# Mutating a minibinder against uroporphyrin-III C-methyltransferase

The target was uroporphyrin-III C-methyltransferase from Bacillales.

Target sequence: MAVEREIPHFQIKRIYEPYAASDGTRILVDRLWPRGVLKAEARIDRWMKDIAPSPELRKWFGHQPERFAEFARMYEQELTTDATKQALVTELLSLSGTVTLLYAAKDERHNHAVVLLELLRKTAKEGFG

Starting binder sequence: MLSEEDREQARDSIEEVIKDEKDWGESREDAFKAAKEVGKAFGMEEEDMLSLIQYFIDKIYNQ

In silico complex, binder last:
Amino acid sequence: MAVEREIPHFQIKRIYEPYAASDGTRILVDRLWPRGVLKAEARIDRWMKDIAPSPELRKWFGHQPERFAEFARMYEQELTTDATKQALVTELLSLSGTVTLLYAAKDERHNHAVVLLELLRKTAKEGFG
Amino acid sequence: MLSEEDREQARDSIEEVIKDEKDWGESREDAFKAAKEVGKAFGMEEEDMLSLIQYFIDKIYNQ
Repeated sequence: MAVEREIPHFQIKRIYEPYAASDGTRILVDRLWPRGVLKAEARIDRWMKDIAPSPELRKWFGHQPERFAEFARMYEQELTTDATKQALVTELLSLSGTVTLLYAAKDERHNHAVVLLELLRKTAKEGFG
Repeated sequence: MLSEEDREQARDSIEEVIKDEKDWGESREDAFKAAKEVGKAFGMEEEDMLSLIQYFIDKIYNQ
């Protein structure tokens, strides 16, 4: 019988929503600094800009919902094959408590933070053997 | 005064936003405006900010 590992409670949230203490560890996962957000007031614990999709993938996706399925596969490929992104995924999985992934995109259903969240939950469930 | 880390982040962020604007075919003027927003978000002094932005605009758009 496999022993379940304690894993962080991952969630996503637009950076423009108000800060809440229940957010726990707040990690910005966008490559570009979000428009209209003062750094001094952002209350982020970590800016993981290198976990975001590559500039080329971001440009190709262009926030077009019809491309989201292919975008998700390509971004998951980046997360599983790029050494820098792999290390950041490992860092996230090593955290405890609630971890909130912050993003700026207006489309709350078709963005990279959704893909990252699913990968983290899937990876934590499968364990790192 | 910005810490050394904040100055480095601001510099990197300004460069990245200018590259992004060029990649999307935006004008030098629009890239300048976007970069200025970033510099202000980090609390940069205006004269230093404007000089840095002009440096990256020239570097990226004149290639």

All structures and changes in binding described here were computed, with none measured experimentally.

Trial 1. The mutations Q9E and W24F, both in the binder's first helix, gave higher predicted affinity than the starting design. E9 still lay against target W47, but replaced the glutamine's hydrogen bond to target K39 with a salt bridge. Where W24 had rested only on target G62, the smaller phenyl ring fitted among target R58, K59, G62 and H63. Either the charge pairing or the ring's fit could explain the gain. This variant became the template, the best design so far and the basis for further mutations.

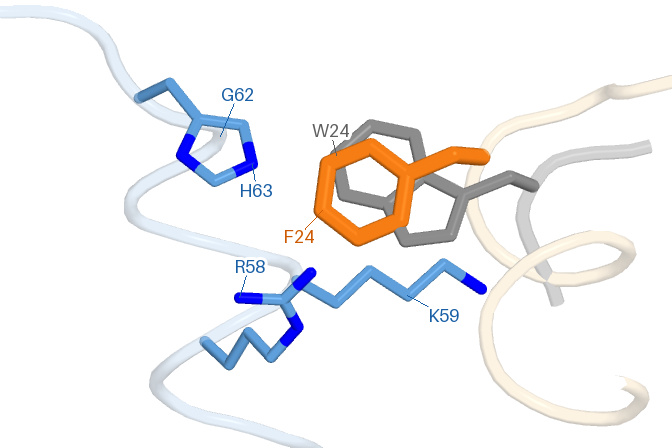
W24F beside target R58, K59, G62 and H63, with the old side chain in gray, the new one in orange and target residues in blue. Dashes in these pictures mark polar contacts in a single prediction; the text counts only contacts that most of the models share.

Trial 2. Combining E9K and D20S in helix 1 with E37Q and F42L in helix 2 was computed to be very unfavorable. Removing these acidic side chains cost their salt bridges to target K39, R58 and R35, respectively, although S20 could still hydrogen-bond to R58. L42 covered the same target residues as the phenylalanine had: W33, K39 and W47. The lost attraction to a positively charged surface was therefore the likelier cause.

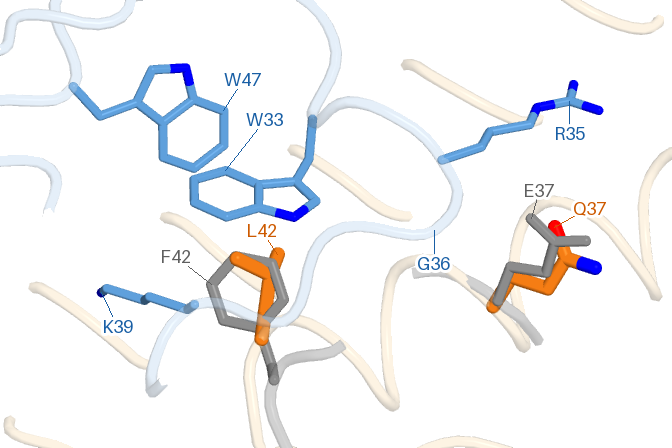
F42L and E37Q with target W33, R35, G36, K39 and W47.

Trial 3. With E9Y and E37W, predicted affinity was lower than the template's. The tyrosine still leaned on target W47 but had no charge to pair with target K39. The tryptophan gave up the salt bridge to target R35 and found no lasting partner. Aromatic rings can interact well with lysine and arginine, but here they appeared to be poor substitutes for carboxylates.

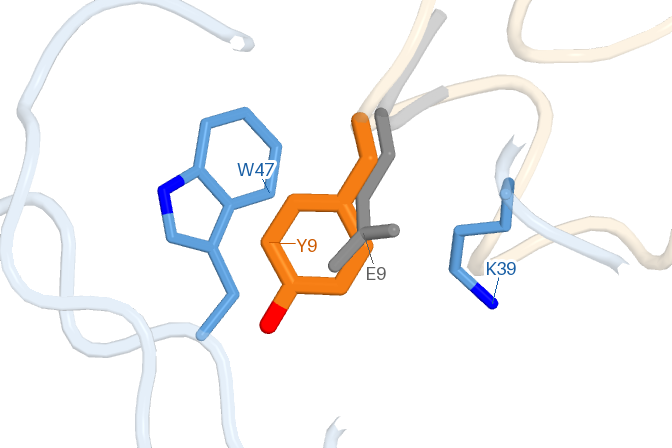
E9Y next to target K39 and W47.

Trial 4. A variant carrying E16D in helix 1 and A35G, K36M and F42L in helix 2 was superior by the score. The mutated residues offered little explanation: D16 only grazed the target, G35 and M36 did not engage it, and L42 kept the phenylalanine's partners. Elsewhere, binder D23 gained a salt bridge to target K59, while binder E37 settled against target R35 and hydrogen-bonded to the backbone of target G36. A small adjustment in how the helices sat may have helped. All four mutations entered the template.

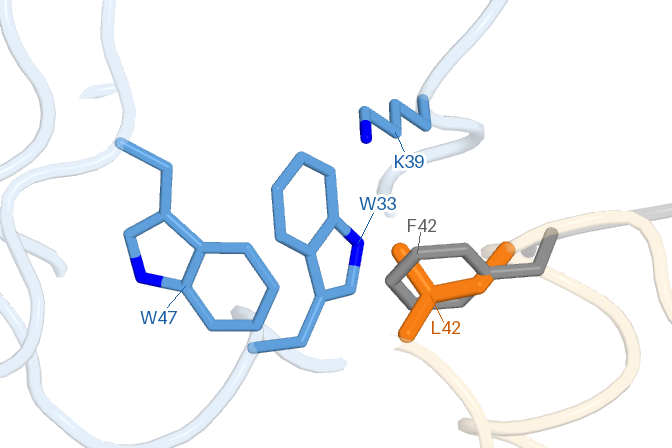
F42L among target W33, K39 and W47.

Trial 5. Together, D6E, E21A, K40R and I53V left predicted affinity about the same, and none was kept. The clearest difference was in helix 1, where alanine removed the salt bridge from binder E21 to target R35. E6 lost a marginal contact with target K39, R40 skimmed target L38 as the lysine had, and position 53 in helix 3 stayed outside the interface. The E21 bridge seemed dispensable, perhaps because binder E37 already paired with the same arginine.

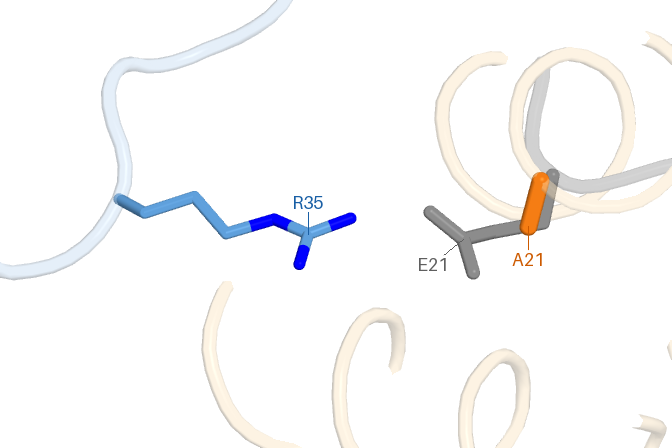
E21A and target R35.

Trial 6. The helix 1 pair V17A and D23L lowered predicted affinity sharply. L23 lay against target P55 and K59 and made a backbone hydrogen bond to the lysine, but could not replace the aspartate's salt bridge. A17, like the valine, only brushed target L32. Nearby, binder D20 lost its packing against target R58, and binder F24 drew away from target G62. The missing charge and this loosening were plausible causes, though the two mutations' effects could not be separated.

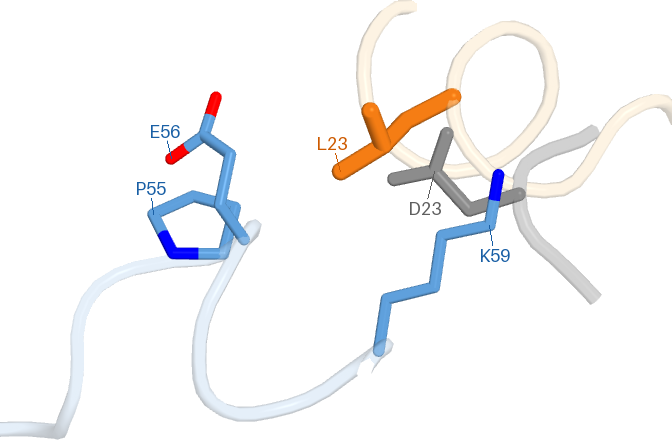
D23L alongside target P55, E56 and K59.

Trial 7. Introducing D6Y, S13M, F24L and L42M produced a design far inferior by the score. It could not be placed reliably on the target, so there were no new contacts to interpret. In the template, D6 and S13 had been peripheral, whereas F24 nestled among target R58, K59, G62 and H63, and L42 covered target W33, K39 and W47. Disturbing those patches or adding bulk at the periphery might have been responsible.

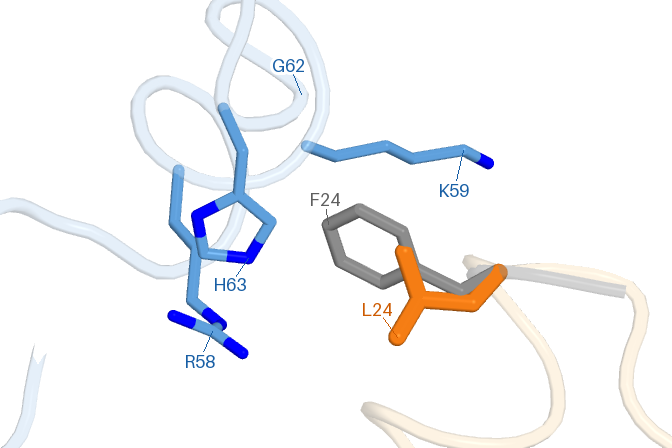
F24L with target R58, K59, G62 and H63, the variant superimposed on the template's pose.

Trial 8. E29A in helix 2 and D48E in helix 3 were computed to be roughly neutral. Neither position had a consistent partner on the target before or after mutation. Binder E37 lost its hydrogen bond to the backbone of target G36, which suggested that this bond contributed little. The template stayed as it was.

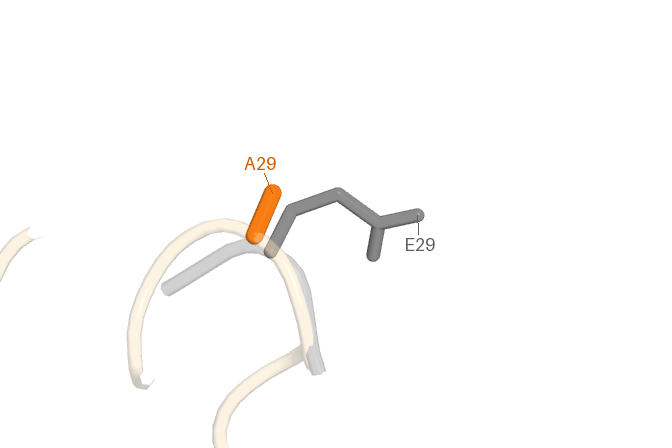
E29A, with no target residue near enough to be shown.

Trial 9. Predicted affinity was higher with V17M in helix 1 and A41G in helix 2. The valine had scarcely reached target L32, whereas the longer, flexible methionine lay against target R35. G41 gave up the alanine's contact with target L38 but preserved the hydrogen bond between its backbone and that of target K39. Binder A34 and V38 also came to rest on target R35 and W33, respectively, possibly because losing a methyl group let helix 2 sit closer. Both mutations were carried forward.

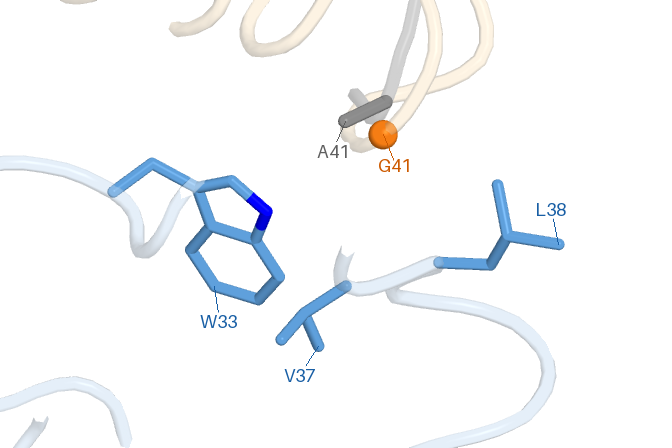
A41G near target W33, V37 and L38.

Trial 10. The helix 2 mutations A34F and E37R were computed to be strongly unfavorable against the new template. E37 had both lain along target R35 and paired with its charge; R37 brought a like charge and made only glancing contact with target R35 and G36. F34 still touched the target arginine, but binder M17 no longer did. Charge reversal was a likely cause, and crowding by the new ring may have added to it.

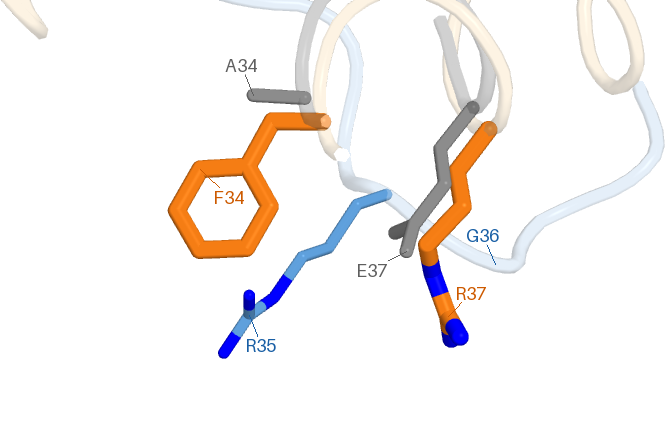
E37R and A34F beside target R35 and G36.

Trial 11. E9R, D16T, F24L and G41R together gave much lower predicted affinity. The binder shifted on the target, and the salt bridges from E9 to target K39 and from D16 to target R31 disappeared, with R9 now placing a positive charge beside the lysine. L24 met target P55, E56 and K59, leaving most of the phenylalanine's site behind. R41 touched target R35 but lost the backbone hydrogen bond to target K39. New contacts from binder D6 and D12 apparently could not offset so much disruption.

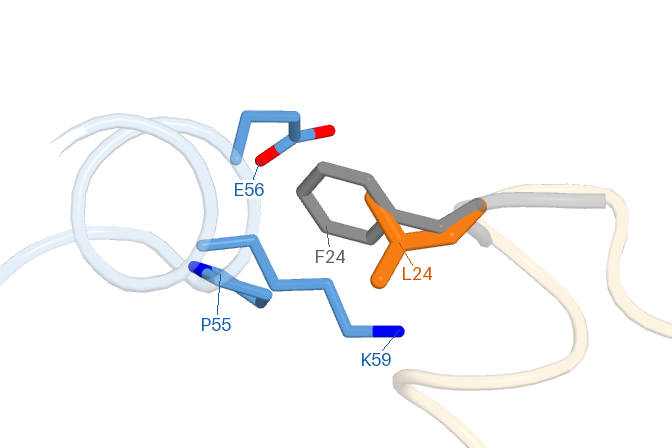
F24L with target P55, E56 and K59, the template superimposed on the variant's pose.

Trial 12. The design with M17W and D23Y was inferior to the template by the score. W17 kept the contact with target R35, reached target L32 and hydrogen-bonded to the backbone of target W33. Y23, however, lay on target K59 without a salt bridge, and binder F24 lost touch with target H63. As in trial 6, removing the charge at position 23 coincided with poorer packing by its neighbor, which may have outweighed anything the tryptophan added.

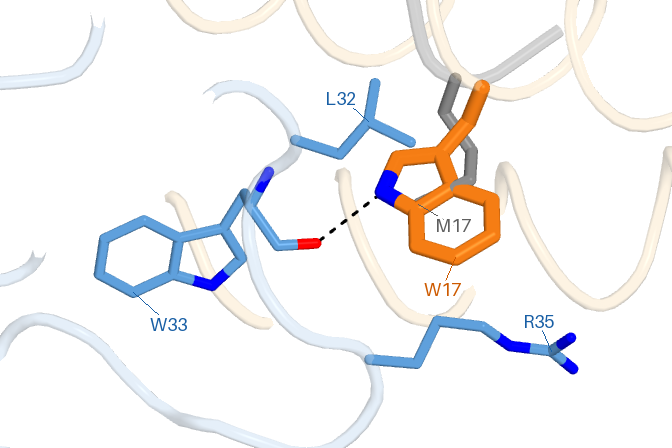
M17W with target L32, W33 and R35.

Trial 13. Pairing D20E with G41Q made predicted affinity far lower. The contacts did not readily explain so large a drop. E20 retained the aspartate's interactions with target L32 and R58, while Q41 kept the backbone hydrogen bond and added contacts with target G36, V37 and L38. Binder A34 did separate from target R35, hinting that the longer side chains altered the seating of helix 2. Extra contacts were no guarantee of a better prediction.

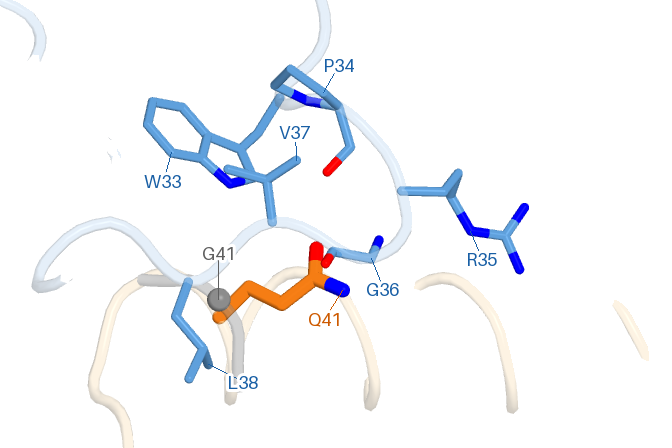
G41Q along target W33, P34, R35, G36, V37 and L38.

Trial 14. The set D20G, F24I, K33R and V38Y was computed to be highly unfavorable. G20 had no side chain to cover target L32 or pair with target R58, and the branched I24 held none of the phenyl ring's contacts. In helix 2, R33 lost a faint contact with target R35, while Y38 stayed on target W33 and added a hydrogen bond to its backbone. Binder M17, A34 and E37 all stopped packing against target R35, so the damage probably involved both helices.

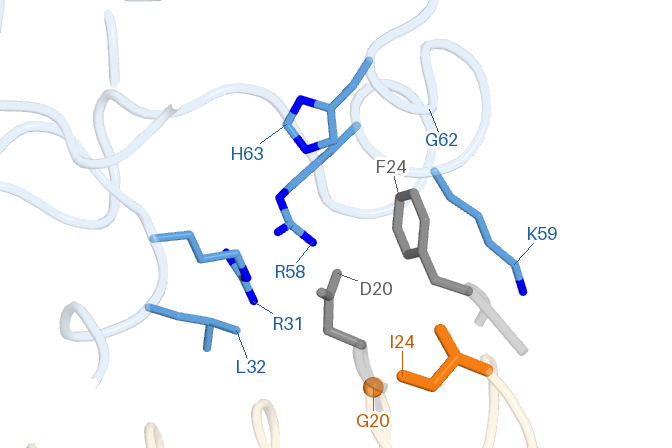
F24I and D20G with target R31, L32, R58, K59, G62 and H63.

Trial 15. With E21V and K33A, the design was about level with the template by the score. Both original side chains had been at the fringe of target R35; A33 remained there, and V21 made no lasting contact. This agreed with trial 5 in suggesting that position 21 did not need an acid. Neither mutation was adopted.

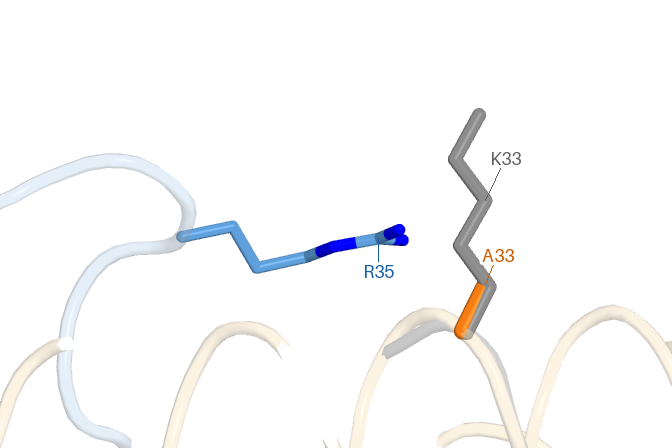
K33A near target R35.

Trial 16. Predicted affinity was lower after D23T, E37A, K40R and L42K. T23 and A37 still touched target K59 and R35, respectively, but without salt bridges, and binder M17 and A34 slipped off that arginine. K42 kept only target W33 of the leucine's packing partners and put a positive charge near target K39. R40 remained marginal. Poorer charge matching was a reasonable explanation, despite a new salt bridge from binder D6 to target K39.

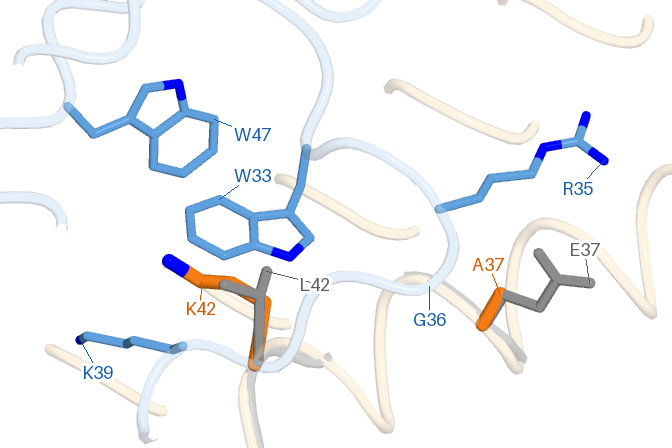
L42K and E37A with target W33, R35, G36, K39 and W47.

Trial 17. D6E and L42M left predicted affinity essentially unchanged, and the template was retained. Position 6 had no regular target partner with either acid. M42 lost the leucine's contact with target K39 but still lay against target W33 and W47. Covering these tryptophans with a hydrophobic side chain seemed to matter more than its exact shape.

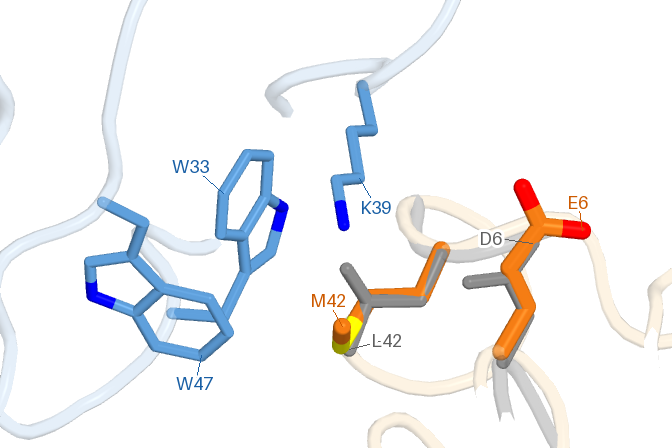
L42M and D6E with target W33, K39 and W47.

The best design overall was the one from trial 9, carrying Q9E, E16D, V17M, W24F, A35G, K36M, A41G and F42L. Its predicted affinity was far higher than the starting design's, and its interface was modelled with confidence.

Final binder sequence: MLSEEDREEARDSIEDMIKDEKDFGESREDAFKAGMEVGKGLGMEEEDMLSLIQYFIDKIYNQ

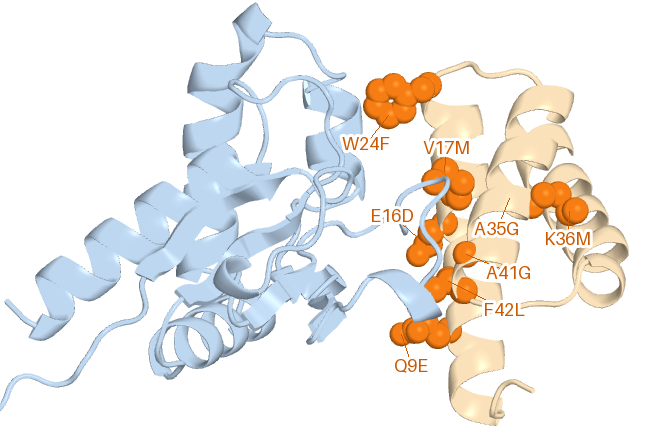
The whole final complex, with the target in pale blue, the binder in pale orange and side chains that differ from the start as orange spheres.

Against this target, the predictions favored acidic side chains placed to meet its lysines and arginines. Binder E9, D16, D20 and D23 ran along helix 1 and paired with target K39, R31, R58 and K59, respectively, while binder E37 in helix 2 paired with target R35.

They also favored well-fitted nonpolar groups between these charges: phenylalanine at binder position 24 against target R58, K59, G62 and H63, and leucine or methionine at 42 over target W33 and W47. Binder M17 and the small A34 flanked target R35, binder V38 rested on target W33, and binder G41 bonded to the backbone of target K39. Binder positions 6, 21, 29, 33, 40, 48 and 53 each tolerated at least one substitution.

The predictions disfavored designs that neutralized or reversed the paired acids, especially those bringing positive charge near target K39 or R35. They also went against designs with leucine or isoleucine at 24, glutamate at 20, or bulky residues at 34, 38 or 41. Because every trial combined mutations, these preferences reflected patterns across variants rather than isolated effects of single residues.